# A nanobody against a Guillardia theta HECT domain-containing protein

## The starting design

The starting design is a 118-residue nanobody that sits against a mostly helical surface of a HECT domain-containing protein from Guillardia theta. All structures and binding effects described here come from computer prediction, not from experiments.

Target: MLSVFSPEEMQQKLWSDLQWDEIKLEKIVRPGPMWPEDKEQINWLRKEMLAMDMPQRRAFIKFVTASVCMPPEENPIIVHPQVTSRKDMEDWDRKLPTCRTCANYLYLPPYSSHLILQERLGKAIWEEHIAFD

Starting nanobody: QVQLVETGGGLVQPGGSLKLSCAASGSIDSINVMGWYRQAPGKQRELVATMIGDRPKISEDSVKGRFTISRDNAKNTVYLQMNSLKPEDTAVYYCNAANTDKDFEEYWGQGTQVTVSS

Folding the sequences together gives this model.
């Protein structure tokens, strides 16, 4: 049919999809409905995403969406609190984030601090991405 | 139990430098994350820098290039080197440590005041 002008233009389009700022993150990373009011975990997550270098951004997107492209605004990453039905809120810090990639859902424990979230998120991304235990 | 002792805070003029130290003692065998938060008056406590194992990270954009986190050979002490200090760096700086392998307990120091003023 029509020939494309340049493979480089196609590669740049795919590559640039992982460029995000605060405004973009508010559109493509959204809290699910079950968060207790004013929980800071969503803000901590977005701060962590802003600080990611490009390899980390690729790993995070693959972890949540199973894709190499940034999700479109009409199918954003929805962040749900990963809670047990019961009881022991201290146990939430032990858990790693999980996901349902078919839905772009990230299940994020309501971690007690930003530092814990930073460590747990990094561990989940690298272990899921790199190592097979 | 784990105790964290911060030292190195004080009053300094703009453009000056300070080096904060945080020494951990007690049941520290599995402490694998240490870091620095700060809290200015009337503001929320914010994460500044973290040492996860031997991997440093600056988490606050306004201090990139000016602050460095490091660890000595004992792994029980982390340092925050703060250069080119500005009045907006004035805050209480808190050391924080955690075990993220087993019990996930967090420990906090008492804080050390850093004041940047002429």
């Amino acid at each position: 049919m029509l020939s494309v002008f340049s493979p480089e233009e196609m590669q740049q389009k795919l590559w640039s999809d992982l460029q995000w700022d605060e405004i973009k993150l508010e559109k493509i990373v959204r809290p699910g409905p079950m968060w207790p009011e004013d929980k800071e975990q969503i803000n901590w997550l977005r701060k962590e995403m802003l600080a990611m270098d490009m390899p980390q951004r690729r790993a995070f997107i693959k972890f949540v969406t199973a894709s190499v492209c940034m999700p479109p605004e009409e199918n954003p990453i929805i962040v749900h609190p990963q809670v047990t039905s019961r009881k022991d809120m201290e146990d939430w810090d032990r858990k790693l984030p999980t996901c349902r990639t078919c839905a772009n859902y990230l299940y994020l424990p309501p971690y007690s601090s930003h530092l814990i979230l930073q460590e747990r998120l990094g561990k989940a991304i690298w272990e899921e991405h790199i190592a097979f235990d | 139990q784990v105790q964290l002792v911060e030292t190195g805070g004080g009053l300094v003029q703009p453009g000056g430098s300070l080096k904060l130290s945080c020494a951990a003692s007690g049941s520290i065998d599995s402490i694998n994350v240490m870091g620095w938060y700060r809290q200015a008056p009337g503001k929320q406590r914010e994460l500044v820098a973290t040492m996860i194992g031997d991997r440093p990270k600056i988490s606050e954009d306004s201090v990139k290039g000016r602050f460095t986190i490091s660890r000595d050979n004992a792994k029980n002490t982390v340092y925050l080197q703060m250069n080119s200090l500005k009045p907006e760096d004035t805050a209480v700086y808190y050391c924080n440590a955690a075990n993220t392998d087993k019990d996930f307990e967090e420990y906090w120091g008492q804080g050390t005041q850093v004041t940047v003023s002429s």

Numbering runs sequentially along each chain and follows no antibody scheme. The binder's Val33, Tyr37, Leu47, Thr50 and Asn96 gather around the target's Leu115. In CDR2, Thr50 and Ser59 hydrogen-bond to the target's Gln118, and Lys57 forms a salt bridge with its Glu48. CDR3 reaches the target's Asp93, Arg94, Ser113, Ile116, Glu119 and Arg120. Each step is made on, and compared with, the best design so far, called the parent.

## G35W

G35W is expected to hurt binding badly. The binder's Gly35, in CDR1, lies just within reach of the target's Leu115, and with tryptophan there the model cannot place the nanobody reliably. The indole ring probably takes up space that the leucine needs.

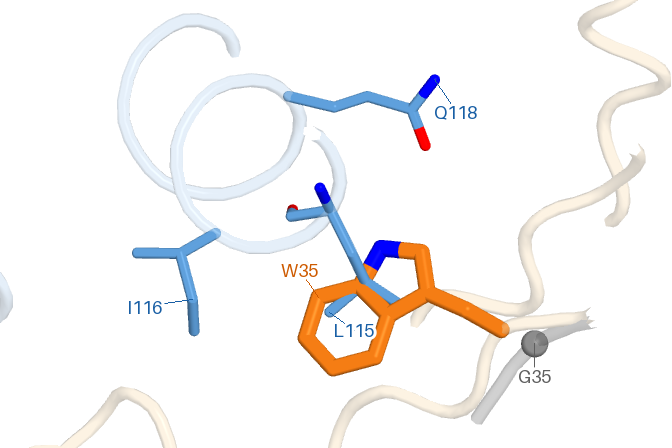
G35W laid onto the parent's pose near Leu115, Ile116 and Gln118, with the old residue gray, the new one orange and target residues blue. Here and below, any dashes link polar atoms that lie close in one sampled model; only those that persist from model to model count as bonds in the text.

## T50R/K102R

With T50R/K102R, predicted binding is far weaker, and no dependable pose emerges. In the parent, Thr50 rests against the target's Leu115 and hydrogen-bonds to Gln118, while Lys102 bonds through its backbone to the target's Arg94. A long, charged arginine seems a poor fit for Thr50's close quarters, though this step does not separate the mutations.

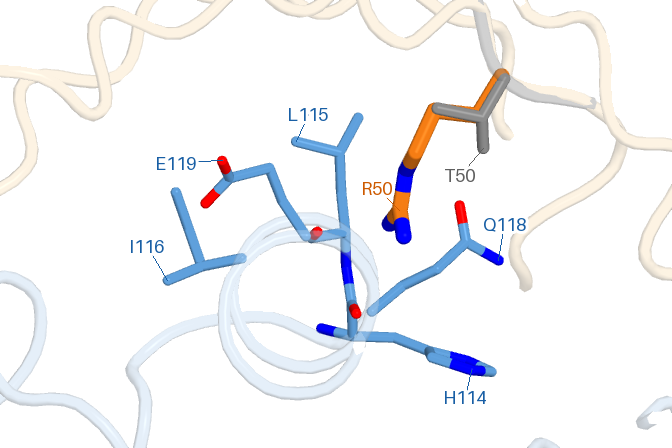
T50R superimposed on the parent's pose beside target residues His114, Leu115, Ile116, Gln118 and Glu119.

## T100N

T100N underperforms severely in silico. Thr100 in CDR3 lies against the target's Glu119, hydrogen-bonds to it, and makes a backbone hydrogen bond to Arg120. The asparagine variant has no trustworthy placement. Asparagine is also polar, but it lacks threonine's branched shape and holds its bonding groups farther out, so exact geometry may matter here.

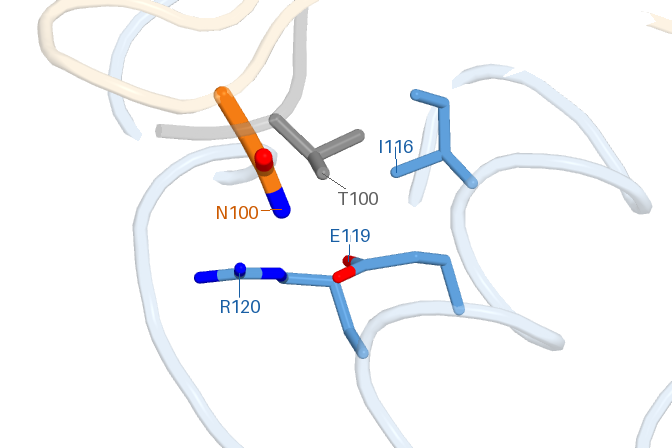
T100N overlaid on the parent's pose, with the target's Ile116, Glu119 and Arg120.

## V33A/K102R

The modelled interface improves with V33A/K102R, which becomes the parent. Val33 in CDR1 touches the target's Leu115 and Glu119, whereas the smaller Ala33 keeps only Leu115. The binder's Ile52 gains contact with that leucine and Asn96 loses it, suggesting that the pocket settles differently. Arg102 retains the backbone bond to the target's Arg94.

Neither mutation can be credited alone. Since K102R is tolerated here, however, T50R is the likelier cause of the earlier setback.

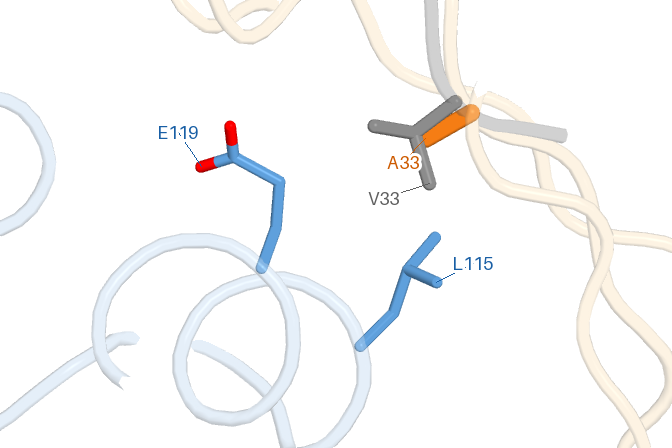
V33A next to the target's Leu115 and Glu119.

## K57I/D101W

Predicted affinity decreases sharply with K57I/D101W, and the binding pose becomes uncertain. The parent's Lys57 pairs with the target's Glu48 and lies against Ala51, and isoleucine cannot supply that charge. Asp101 in CDR3 has no steady target contact, but tryptophan there could crowd the neighborhood or reshape the loop. Either mutation could be responsible.

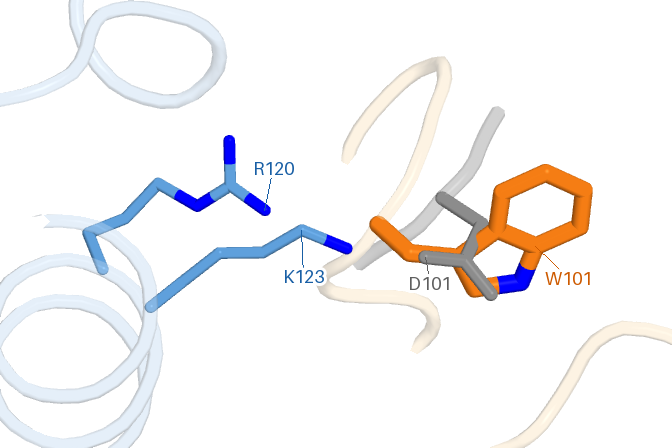
D101W placed on the parent's pose near the target's Arg120 and Lys123.

## S59Y/A98W

S59Y/A98W is expected to hurt a great deal, leaving no convincing model of the complex. Ser59 hydrogen-bonds to the target's Gln118, and Ala98 in CDR3 only grazes Leu115 and Ile116. Both small residues become large aromatics, and one or both may simply not fit.

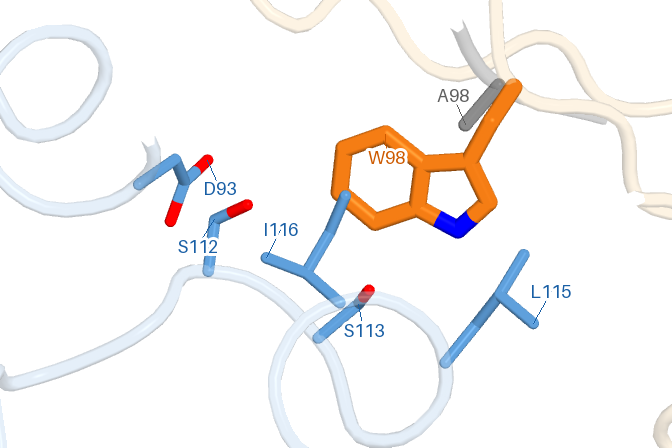
A98W laid onto the parent's pose among the target's Asp93, Ser112, Ser113, Leu115 and Ile116.

## K57L/D103T

Predicted binding is much weaker for K57L/D103T, again without a reliable pose. Leucine cannot reproduce Lys57's salt bridge to the target's Glu48, while Asp103 has only a glancing contact with the target's Arg94 to lose. The missing lysine is the more plausible cause, although it is not isolated.

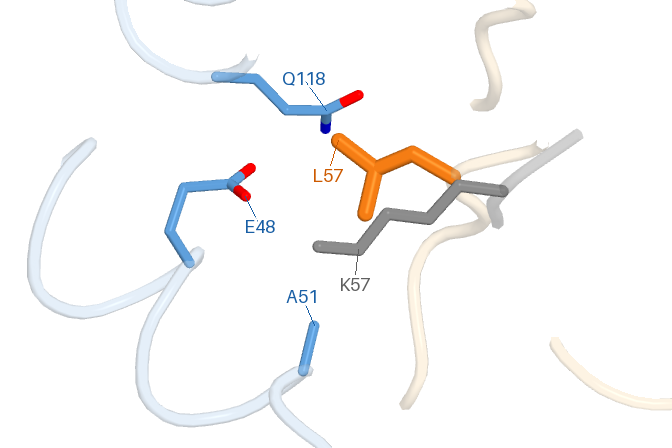
K57L superimposed on the parent's pose, facing the target's Glu48, Ala51 and Gln118.

## E106Q

E106Q outperforms the parent in silico and is carried forward. Glu106 in CDR3 hydrogen-bonds to the target's Ser112 and Ser113 and leans on Ile116, but its negative charge sits close to the target's Asp93. Glutamine has nearly the same shape and keeps all those contacts without the charge. Relief of the repulsion is the likely explanation.

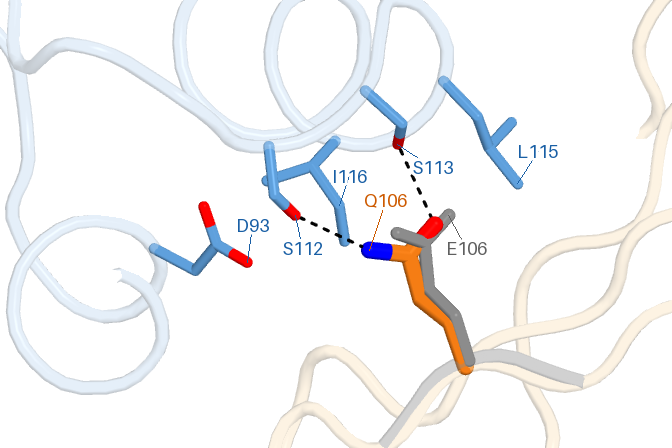
E106Q with the target's Asp93, Ser112, Ser113, Leu115 and Ile116.

## F104D

The modelled interface deteriorates drastically with F104D, to the point that the nanobody's position is unclear. Phe104 in CDR3 lies against the target's Asp93, Arg94 and Arg120. An aromatic face suits the flat, charged ends of arginines and the carbon chains behind them. Aspartate might seem a natural partner for arginine, but it gives up that broad surface and probably brings a like charge near Asp93.

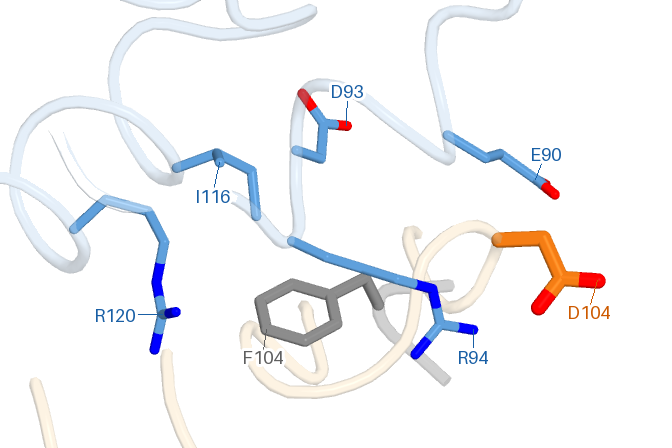
F104D overlaid on the parent's pose near the target's Glu90, Asp93, Arg94, Ile116 and Arg120.

## K57H/A98F

K57H/A98F underperforms by a wide margin in silico. His57, shorter than lysine and mostly neutral, loses the salt bridge and only brushes the target's Glu48, Ala51 and Gln118. Phe98 presses against the target's Leu115, Ile116 and Glu119, well beyond alanine's light touch, and the binder's Tyr37 gains side-by-side contact with Leu115.

However, Ala33 loses Leu115, and Thr100 loses its backbone bond to the target's Arg120. The new ring may be displacing useful contacts, though its effect cannot be separated from the loss of Lys57.

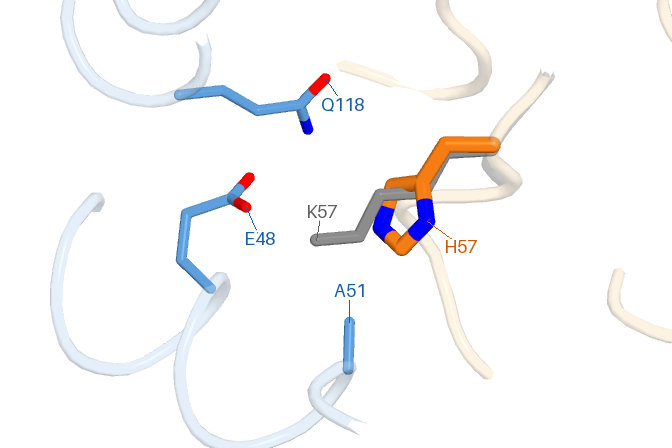
K57H opposite the target's Glu48, Ala51 and Gln118.

## T100F/Q106E

Predicted affinity decreases with T100F/Q106E. Phe100 lies against the target's Leu115, Ile116 and Glu119, but gives up threonine's hydrogen bonds to Glu119 and Arg120, and the binder's Ala33 loses Leu115. Glu106 keeps the target's Ser113 and Ile116 but drops the bond to Ser112. Because Q106E undoes an earlier gain, the decline cannot be assigned to the phenylalanine alone.

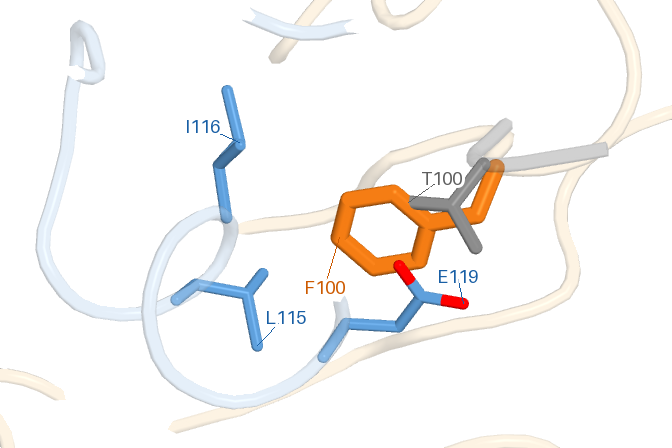
T100F beside the target's Leu115, Ile116 and Glu119.

## S59V/D103S

S59V/D103S is expected to help, and it becomes the parent. Val59 trades serine's hydrogen bond to the target's Gln118 for faint contacts with Glu48, Ala51, His114 and Gln118. Ser103, like the aspartate before it, hardly reaches the target's Arg94. These contacts do not explain the gain, but they do show that the hydrogen bond from position 59 is dispensable in this design.

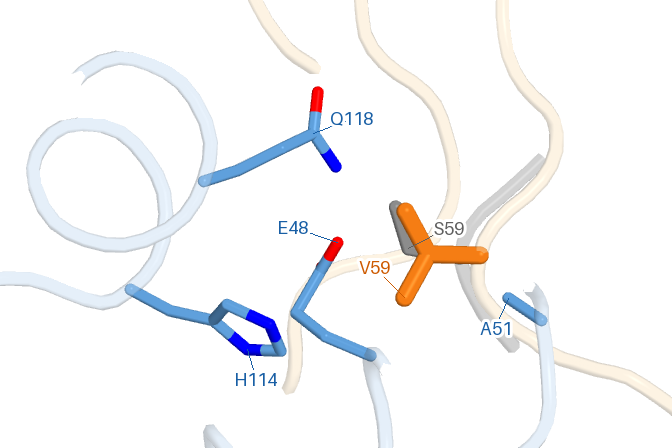
S59V among the target's Glu48, Ala51, His114 and Gln118.

## G35S/T50V

With G35S/T50V, predicted binding is far weaker, and the model finds no pose it can trust. Ser35 adds a small polar side chain where glycine leaves room beside the target's Leu115. Val50 preserves the shape of threonine, which touches Leu115 and Gln118, but lacks a hydroxyl to bond to Gln118. Crowding, the lost bond or both could account for the result.

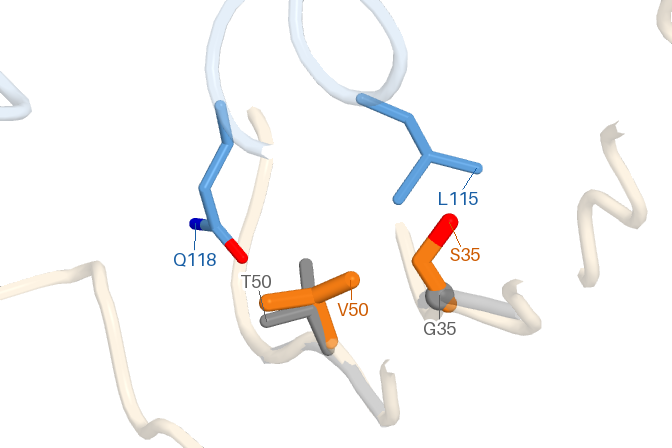
T50V and G35S laid onto the parent's pose near the target's Leu115 and Gln118.

## V59L

V59L leaves predicted affinity essentially unchanged, so the parent keeps valine. Leucine skims the same target residues, Glu48, Ala51, His114 and Gln118, while the binder's Tyr37 picks up contact with His114. Position 59 appears to have a little spare room, with no clear reward for filling it.

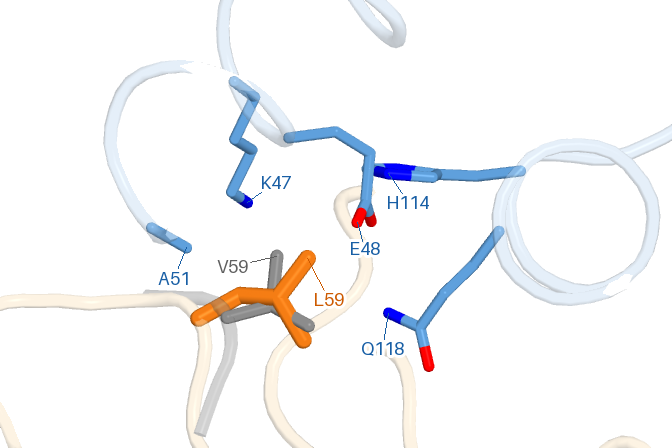
V59L with the target's Lys47, Glu48, Ala51, His114 and Gln118.

## G35K

The modelled interface deteriorates severely with G35K, and no reliable placement remains. Where glycine just reaches the target's Leu115, lysine introduces both length and charge. Together with the tryptophan and serine variants, this suggests that the site has little room for a side chain.

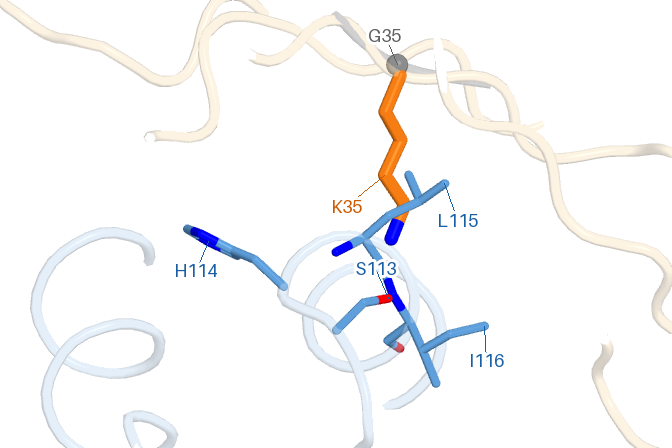
G35K superimposed on the parent's pose near the target's Ser113, His114, Leu115 and Ile116.

## The resulting design

The best design overall carries V33A/S59V/K102R/D103S/E106Q. Its predicted binding is much stronger than the starting design's, and its interface is modelled with confidence.

Final nanobody: QVQLVETGGGLVQPGGSLKLSCAASGSIDSINAMGWYRQAPGKQRELVATMIGDRPKIVEDSVKGRFTISRDNAKNTVYLQMNSLKPEDTAVYYCNAANTDRSFEQYWGQGTQVTVSS

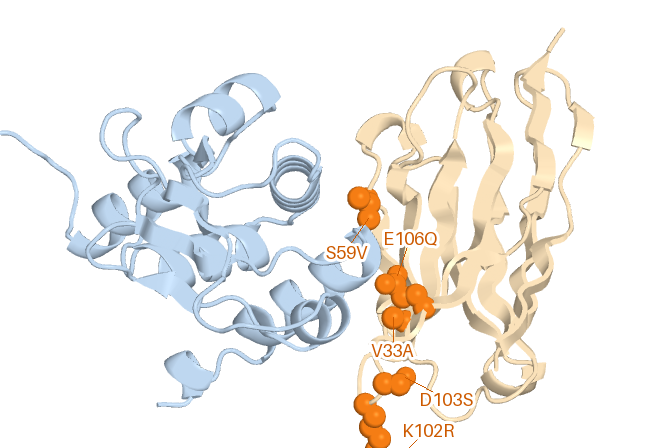
The whole final complex, with the target pale blue, the binder pale orange and the side chains that differ from the start as orange spheres.

## What this target wants from a binder

The predictions favor a close-fitting pocket around the target's Leu115. The binder's Ala33, Thr50 and Ile52 line it, Tyr37 bonds to the leucine's backbone, and Leu47 meets the neighboring His114. Glycine is preferred at 35. Alanine is the safer choice at 98, although aromatics there appear only alongside other mutations.

Around the pocket, the models favor specific polar partners: Thr50 for the target's Gln118, Thr100 for Glu119 and Arg120, and neutral Gln106 for Ser112 and Ser113. Phe104 supplies an aromatic face for the target's Arg94 and Arg120, and the backbone at binder position 102 bonds to Arg94 with either lysine or arginine.

Complementary charges complete the interface. The binder's Lys57 pairs with the target's Glu48, and every variant lacking it fares much worse in prediction, though each carries a second mutation. The framework's Glu46 and Glu60 pair with the target's Lys47 in the final model, but neither is tested. Positions 59 and 103 are more forgiving, accepting valine or leucine at the first and serine at the second.

The predictions argue against added bulk around the target's Leu115, acidic side chains near its Asp93, and replacing either hydrogen-bonding threonine, even with a similar residue.